The target is a DUF2283 domain-containing protein from a Verrucomicrobiota bacterium, possibly a single domain of it. Its site spans several strands and adjoining loops, mixing hydrophobic side chains with acidic ones.

Target: MSSVKHMLFVRSSKPPIVEIDSESGGVYVRFSDKAVAKTIERQSDGPIITVDVDRQGEVVGIEGLCFTEFSLSQILRQASVRADRVDLSKARFRTAASAHAAAVA

Starting nanobody: QVQLQESGGGLVQAGGSLRLSCAASGSTFSIKIMGWYRQAPGKQRELVAVIAGSLTYYADSVKGRFTISRDNAKNTVYLQMDSLRPEDTAVYYCNAGPNATDPGAYWGQGTQVTVSS

Co-folded model of the target and the binder:
Amino acid sequence: MSSVKHMLFVRSSKPPIVEIDSESGGVYVRFSDKAVAKTIERQSDGPIITVDVDRQGEVVGIEGLCFTEFSLSQILRQASVRADRVDLSKARFRTAASAHAAAVA
Amino acid sequence: QVQLQESGGGLVQAGGSLRLSCAASGSTFSIKIMGWYRQAPGKQRELVAVIAGSLTYYADSVKGRFTISRDNAKNTVYLQMDSLRPEDTAVYYCNAGPNATDPGAYWGQGTQVTVSS
């Protein structure tokens, strides 16, 4: 009948890799290389937000679409994800624009 | 290999309605995201609406007037356009892809929408 958002957790302290496509406002914040077992949708009036989790329910990554601007703290908050052991200042940012050169090379 | 086929464009008076359809065929198992973009003459292509699972996004200029929906069994996305305005005149393109940051996304050939005053 109604759904209650569950807080999800990043268990690792490894800094995330953040891929950005500025044209679509697309963002992927990757915390883990583990296989995605399930994708959880987060309702929002603005950007589209989903959370990928592994078989243990631990966060693999957060996907966002249609952001006009963002911070990692905002993305974590909107996704209801806790990453308390991660130093977000050490996140590595990569462009992933349509036809991104790294993806083609 | 995915092919996208748009339909439903045409000429309509301001205040009128149109329903666009876009059917995906081929190797459609990887399509997670579908959407609509538009391009008016002399302007850059702009995002209109996106659907991913049950989640939707609309550009501010179309909120409350346009509705995106999807028939997962047919891999078909729809754009219901109500309260049309002359500034909605554009070629409308269907787009589909596996995720927001994948440059391999697929595009249709476009369908013209013309809104007369």
């Amino acid at each position: 009948m109604s759904s209650v958002k569950h807080m999800l957790f990043v268990r690792s302290s490894k800094p995330p890799i953040v891929e950005i496509d500025s044209e679509s406002g697309g963002v992927y914040v990757r915390f883990s290389d583990k296989a995605v077992a399930k994708t959880i949708e987060r309702q929002s009036d603005g950007p589209i937000i989903t959370v990928d989790v592994d078989r243990q329910g631990e966060v693999v990554g957060i996907e966002g679409l249609c952001f006009t601007e963002f911070s990692l703290s905002q993305i974590l908050r909107q996704a209801s994800v806790r990453a308390d052991r991660v130093d977000l200042s050490k996140a590595r940012f990569r462009t992933a624009a349509s036809a991104h050169a790294a993806a083609v090379a | 290999q995915v092919q996208l086929q748009e339909s439903g464009g045409g000429l309509v008076q301001a205040g009128g309605s149109l329903r666009l359809s876009c059917a995906a065929s081929g190797s459609t198992f990887s399509i997670k995201i579908m959407g609509w973009y538009r391009q008016a003459p002399g302007k850059q292509r702009e995002l209109v609406a996106v659907i991913a699972g049950s989640l939707t996004y609309y550009a501010d200029s179309v909120k409350g007037r346009f509705t995106i929906s999807r028939d997962n069994a047919k891999n078909t996305v729809y754009l219901q356009m109500d309260s049309l305005r002359p500034e909605d005149t554009a070629v409308y393109y269907c787009n589909a892809g596996p995720n927001a940051t994948d440059p391999g996304a697929y595009w249709g050939q476009g369908t013209q929408v013309t809104v007369s005053s």

Numbering runs sequentially along each chain, not by an antibody scheme. All structures and outcomes here are computed predictions, and none comes from an assay. Each round mutates the binder's best design so far, called the baseline.

Round 1 tests V50Y in CDR2, where valine packs against target I48 and L65. The predicted interaction with the target suffers. No reliable pose emerges, suggesting that tyrosine is too large for this hydrophobic contact.

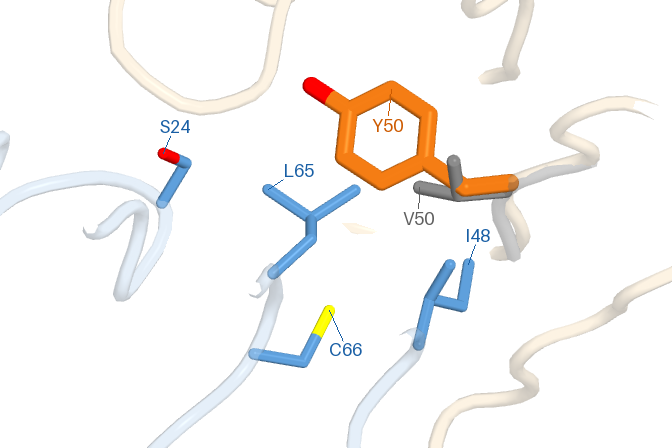
V50Y near target I48, L65 and C66, with the old side chain gray, the new one orange and target residues blue. Only one of the repeated predictions is pictured each time, with dashes for its possible hydrogen bonds; the text counts only contacts that most of the models share.

Round 2 tests L55R, replacing a CDR2 leucine that rests on target E41, Q43 and I48. The outcome is a predicted loss. The complex cannot be modelled confidently; a possible charge pair with target E41 may not repay the loss of leucine's packing.

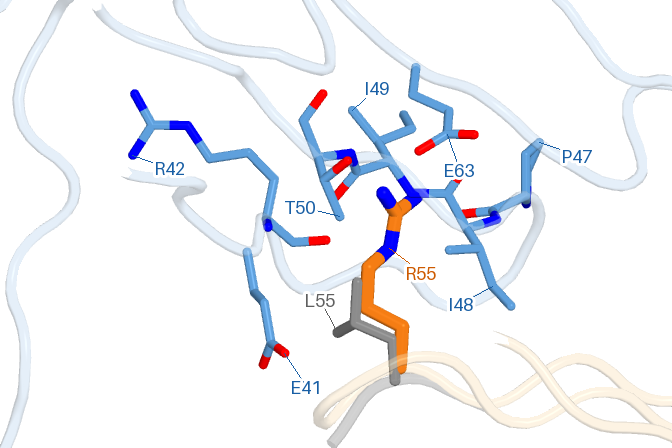
L55R laid onto the earlier pose, near target E41, I48 and E63.

Round 3 makes T56W in CDR2, where threonine only grazes target I48. Predicted affinity falls. The variant has no dependable pose, and so marginal an original contact does little to explain why.

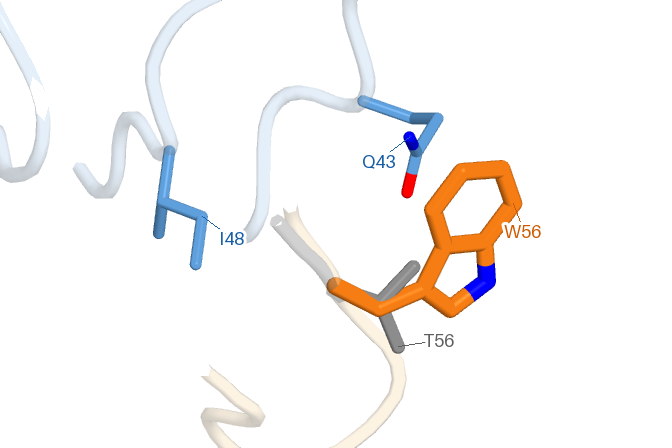
T56W beside target Q43 and I48.

In round 4, L55Q replaces the leucine lying against target E41, Q43 and I48. Set against the baseline, its predicted binding is inferior. The pose is again uncertain. Glutamine is uncharged, so the likely problem it shares with arginine is polarity where a branched hydrocarbon sat.

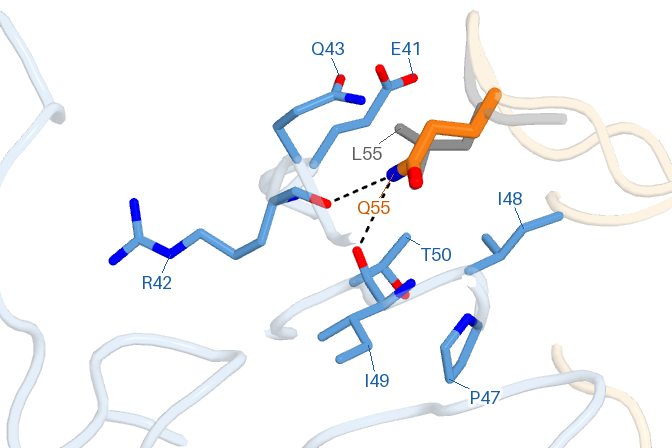
L55Q near target E41, Q43 and I48.

Round 5 tests A100Q in CDR3, where alanine packs on target L65 and makes a backbone hydrogen bond to target E63. The mutation weakens predicted binding. No convincing pose results, perhaps because such a close backbone approach leaves little room for a longer side chain.

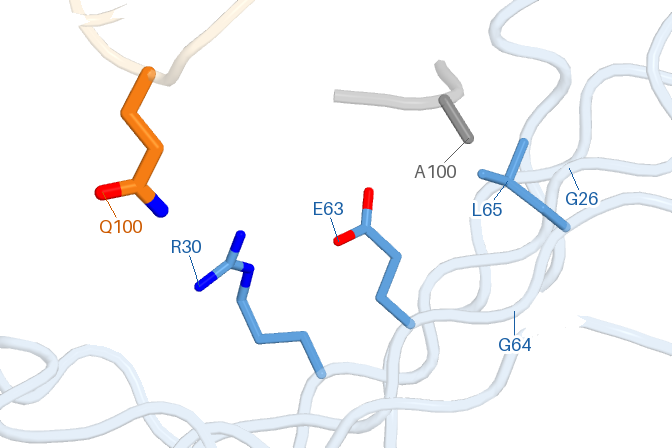
A100Q laid onto the earlier pose, near target E63, G64 and L65.

Round 6 combines T56Y, at the light contact with target I48, and A100Y, at the contact with target E63 and L65. Relative to the baseline, the pair is predicted to disfavor complex formation. The pose is unreliable. Either ring could be responsible, since enlarging each position alone also fares poorly.

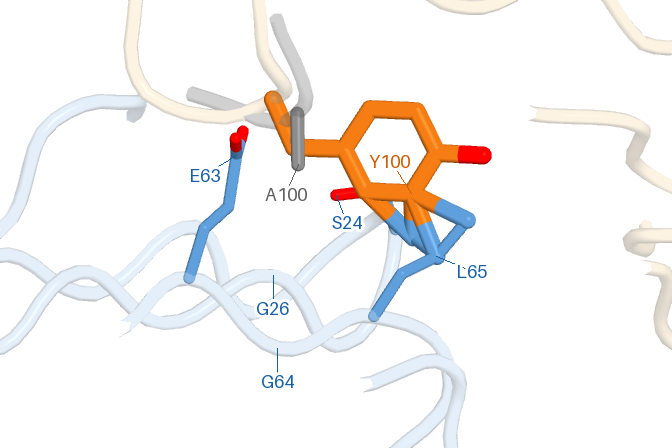
A100Y near target S24, E63 and L65.

Round 7 makes I33L in CDR1, where isoleucine packs on target L65. The modelled interaction suffers, with no confident placement of the binder. These residues are isomers, so the position of the branch may matter as well as hydrophobicity.

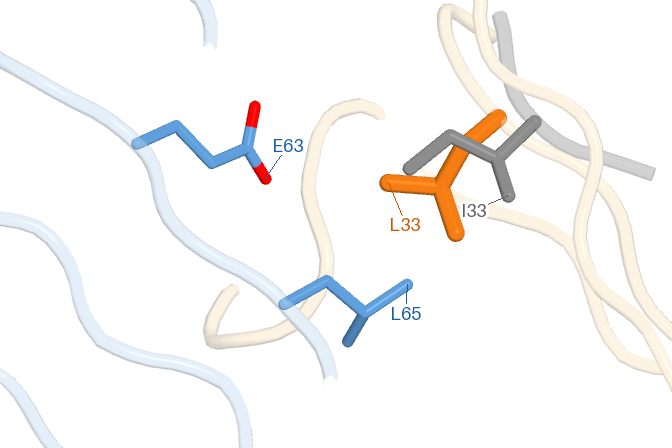
I33L beside target E63 and L65.

Round 8 tests N99R in CDR3, where asparagine just brushes target E63. The predicted outcome is essentially no change, and the starting design remains the baseline. Arginine skims target Y28, D52 and E63 without forming a salt bridge, which may be why its charge adds little.

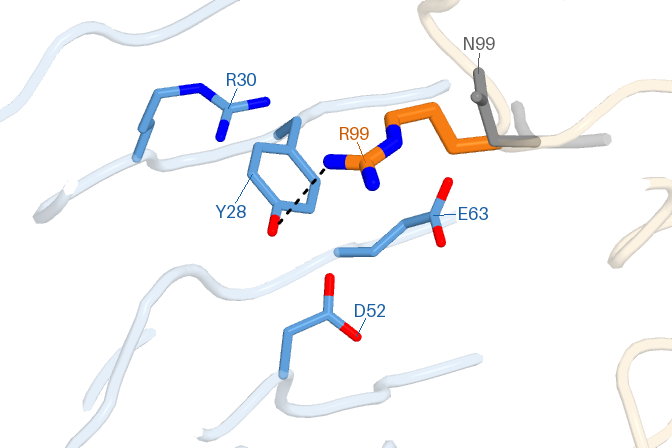
N99R near target Y28, R30, D52 and E63.

Round 9 introduces Y57E, replacing a CDR2 ring that lies on target I48 and C66. Predicted affinity drops. No trustworthy pose is found, plausibly because a carboxylate cannot substitute for an aromatic face on this nonpolar surface.

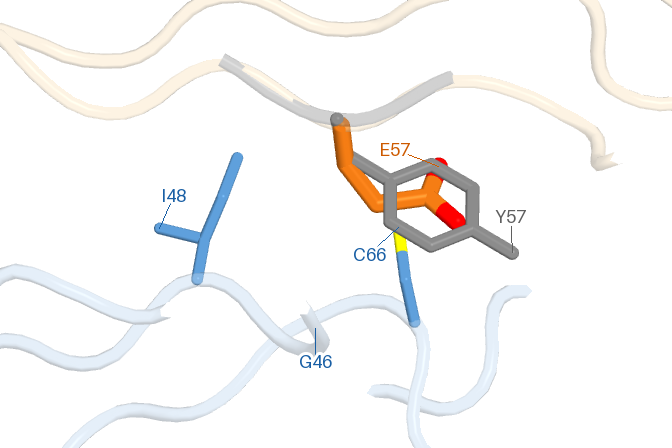
Y57E laid onto the earlier pose, near target G46, I48 and C66.

Round 10 tries L55K at the leucine touching target E41, Q43 and I48. Its computed binding is inferior to the baseline's. Like arginine and glutamine, lysine yields no settled pose, reinforcing the inference that this position needs hydrophobic packing.

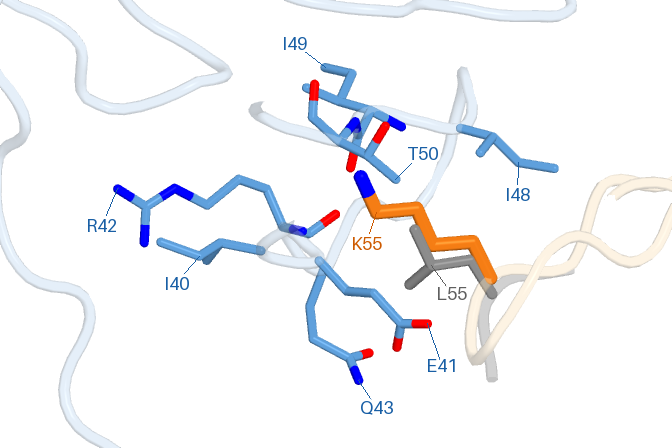
L55K laid onto the earlier pose, near target E41, Q43 and I48.

Round 11 tests G104L in CDR3, where glycine has no steady target contact. The mutation strengthens predicted binding and joins the baseline. Leucine packs on target E23 and S24, and the pose shifts: binder V50 gains contact with target C66, binder Y57 with target G46, and binder A100 packs on target E63. The benefit probably reflects both the added surface and this reseating.

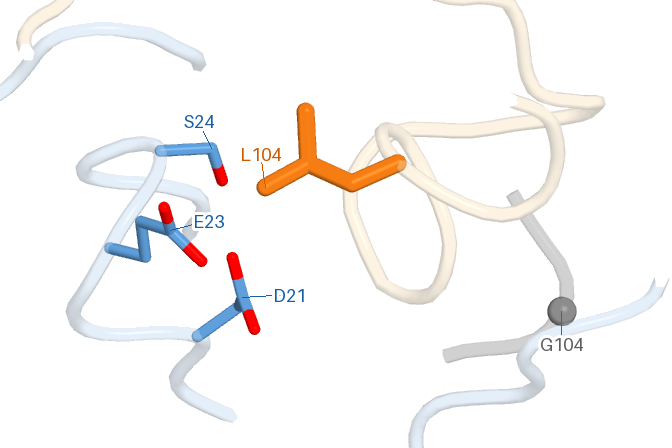
G104L near target D21, E23 and S24, with the old binder laid onto the new pose.

Round 12 makes L104R, replacing the leucine now resting on target E23 and S24. The change seems to disfavor the modelled complex, so leucine stays. Arginine finds no steady partner despite the acidic loop. Binder Y37 gains a hydrogen bond to the backbone of target S24, but binder V50, A100 and P103 each lose packing. Nonpolar contact appears more useful here than opposite charge.

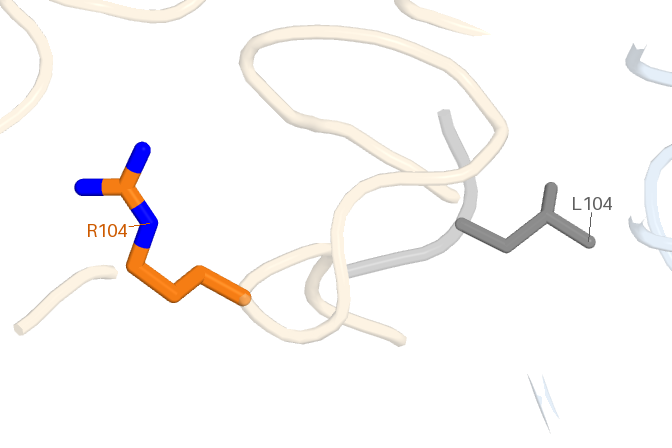
L104R with the old binder laid onto the new pose and no target residue close enough to draw.

Round 13 tests A52R in CDR2, where alanine packs on target I48. The predicted interaction benefits greatly, and the baseline now carries G104L and A52R. Arginine keeps that contact, extends over target T50 and L65, and forms a salt bridge with target E63. It likely suits the spot because its long stem covers hydrophobic surface while its charged tip reaches the acid.

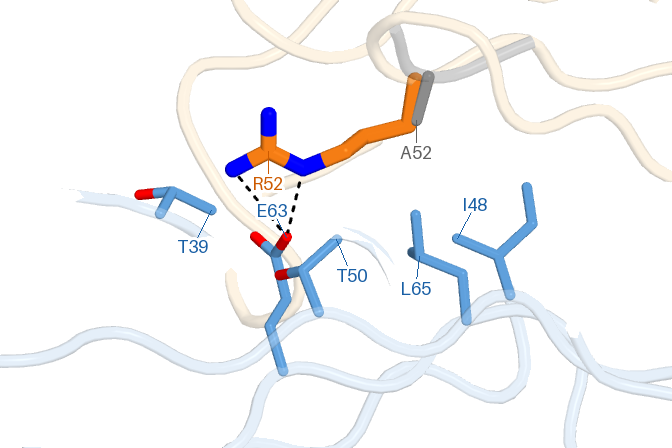
A52R near target I48, T50, E63 and L65.

Round 14 makes R52N, replacing the arginine that spans target I48, T50 and L65 and pairs with target E63. The result is a predicted loss. Asparagine only brushes target E41, I48, T50 and E63. Binder K32 takes up a salt bridge with target E63, but this apparently cannot replace arginine's combination of reach, packing and charge.

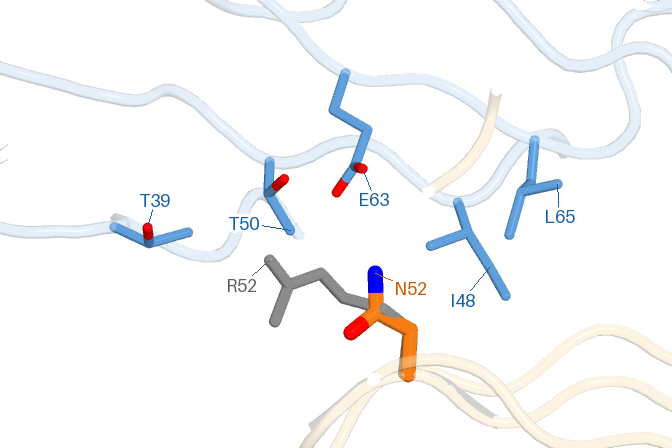
R52N near target I48, T50, E63 and L65.

Round 15 pairs R52V, at the salt bridge to target E63, with N99R, at a faint contact with the same acid. Predicted affinity falls sharply. Valine retains only target I48. R99 hydrogen-bonds to target Y28 and packs on it and target E63, but sits near the like charge of target R30. Losing R52 is the likelier cause, given rounds 8 and 14, although this pair does not separate the effects.

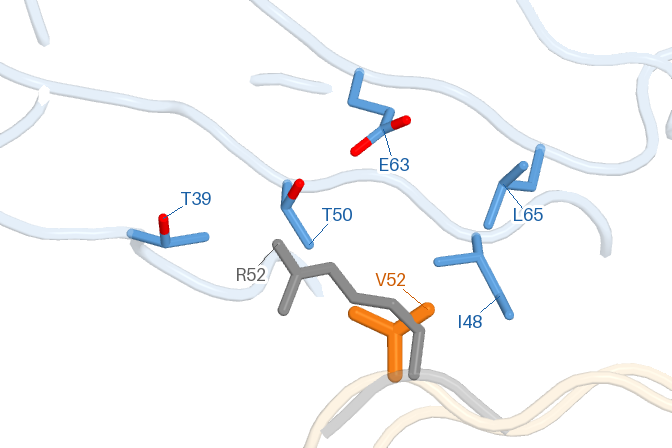
R52V near target I48, T50, E63 and L65.

Round 16 combines T56L, where threonine grazes target I48, with A100G, where alanine packs on target E63 and L65 and hydrogen-bonds to the former. Predicted binding is far inferior to the baseline's. L56 remains peripheral. G100 keeps the backbone hydrogen bond but loses the packing, and binder P103 loses contact with target D21 and S24. A missing methyl and a looser loop could explain this, but T56L may contribute.

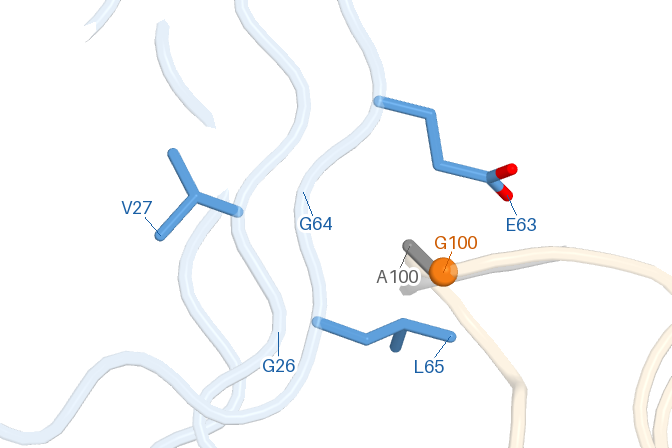
A100G near target G26, E63 and L65.

Round 17 pairs Y57F, whose tyrosine covers target G46, I48 and C66, with P103A in CDR3, whose proline packs on target D21, S24 and L65. Together they strengthen predicted binding, and both are kept. Phenylalanine retains the ring's contacts and adds target P47, while A103 only skims target S24 and L65. Binder A100 gains a backbone hydrogen bond to target S24, binder T101 reaches target V27, and target L65 trades contact with binder R52 for binder V50. A less polar ring and a resettled CDR3 may both help; neither mutation is tested alone.

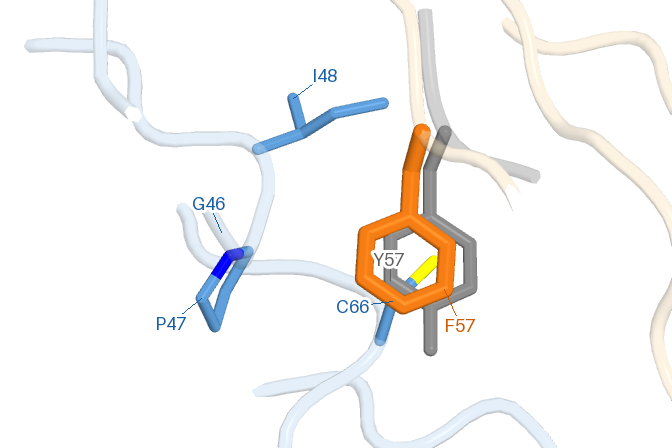
Y57F near target G46, P47, I48 and C66.

The best design overall carries A52R, Y57F, P103A and G104L. It has a confidently modelled interface and far better predicted binding than the start.

Final nanobody: QVQLQESGGGLVQAGGSLRLSCAASGSTFSIKIMGWYRQAPGKQRELVAVIRGSLTFYADSVKGRFTISRDNAKNTVYLQMDSLRPEDTAVYYCNAGPNATDALAYWGQGTQVTVSS

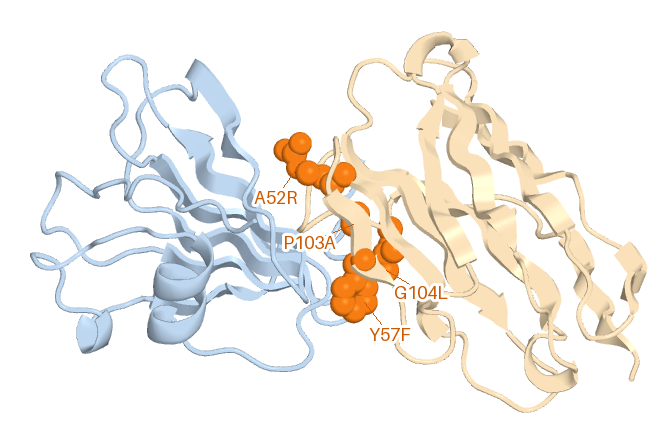
The final complex, with the target pale blue, the binder pale orange and side chains that differ from the start as orange spheres.

Against this target, the predictions favor close hydrophobic coverage of its I48, L65 and C66, supplied by binder I33, V50, L55 and an aromatic ring at 57, with framework L47 at the edge. They favor arginine at binder position 52, long enough to cross target I48 and T50 and pair with target E63. Binder S54, never varied, hydrogen-bonds to target E41. In CDR3, they favor alanine at 100, fitting against target E63 and L65, and leucine at 104, against target E23 and S24. Alanine at 103 is supported only alongside F57.

The predictions disfavor polar or charged replacements at binder position 55, an acid at 57, shorter residues at 52, leucine at 33, and added bulk at 50, 56 or 100. Glycine at 100 is also suspect. Positive charge is not a general answer to this acidic site: it is predicted to help at 52, where it comes with packing and a salt bridge, but not at 55, 99 or 104.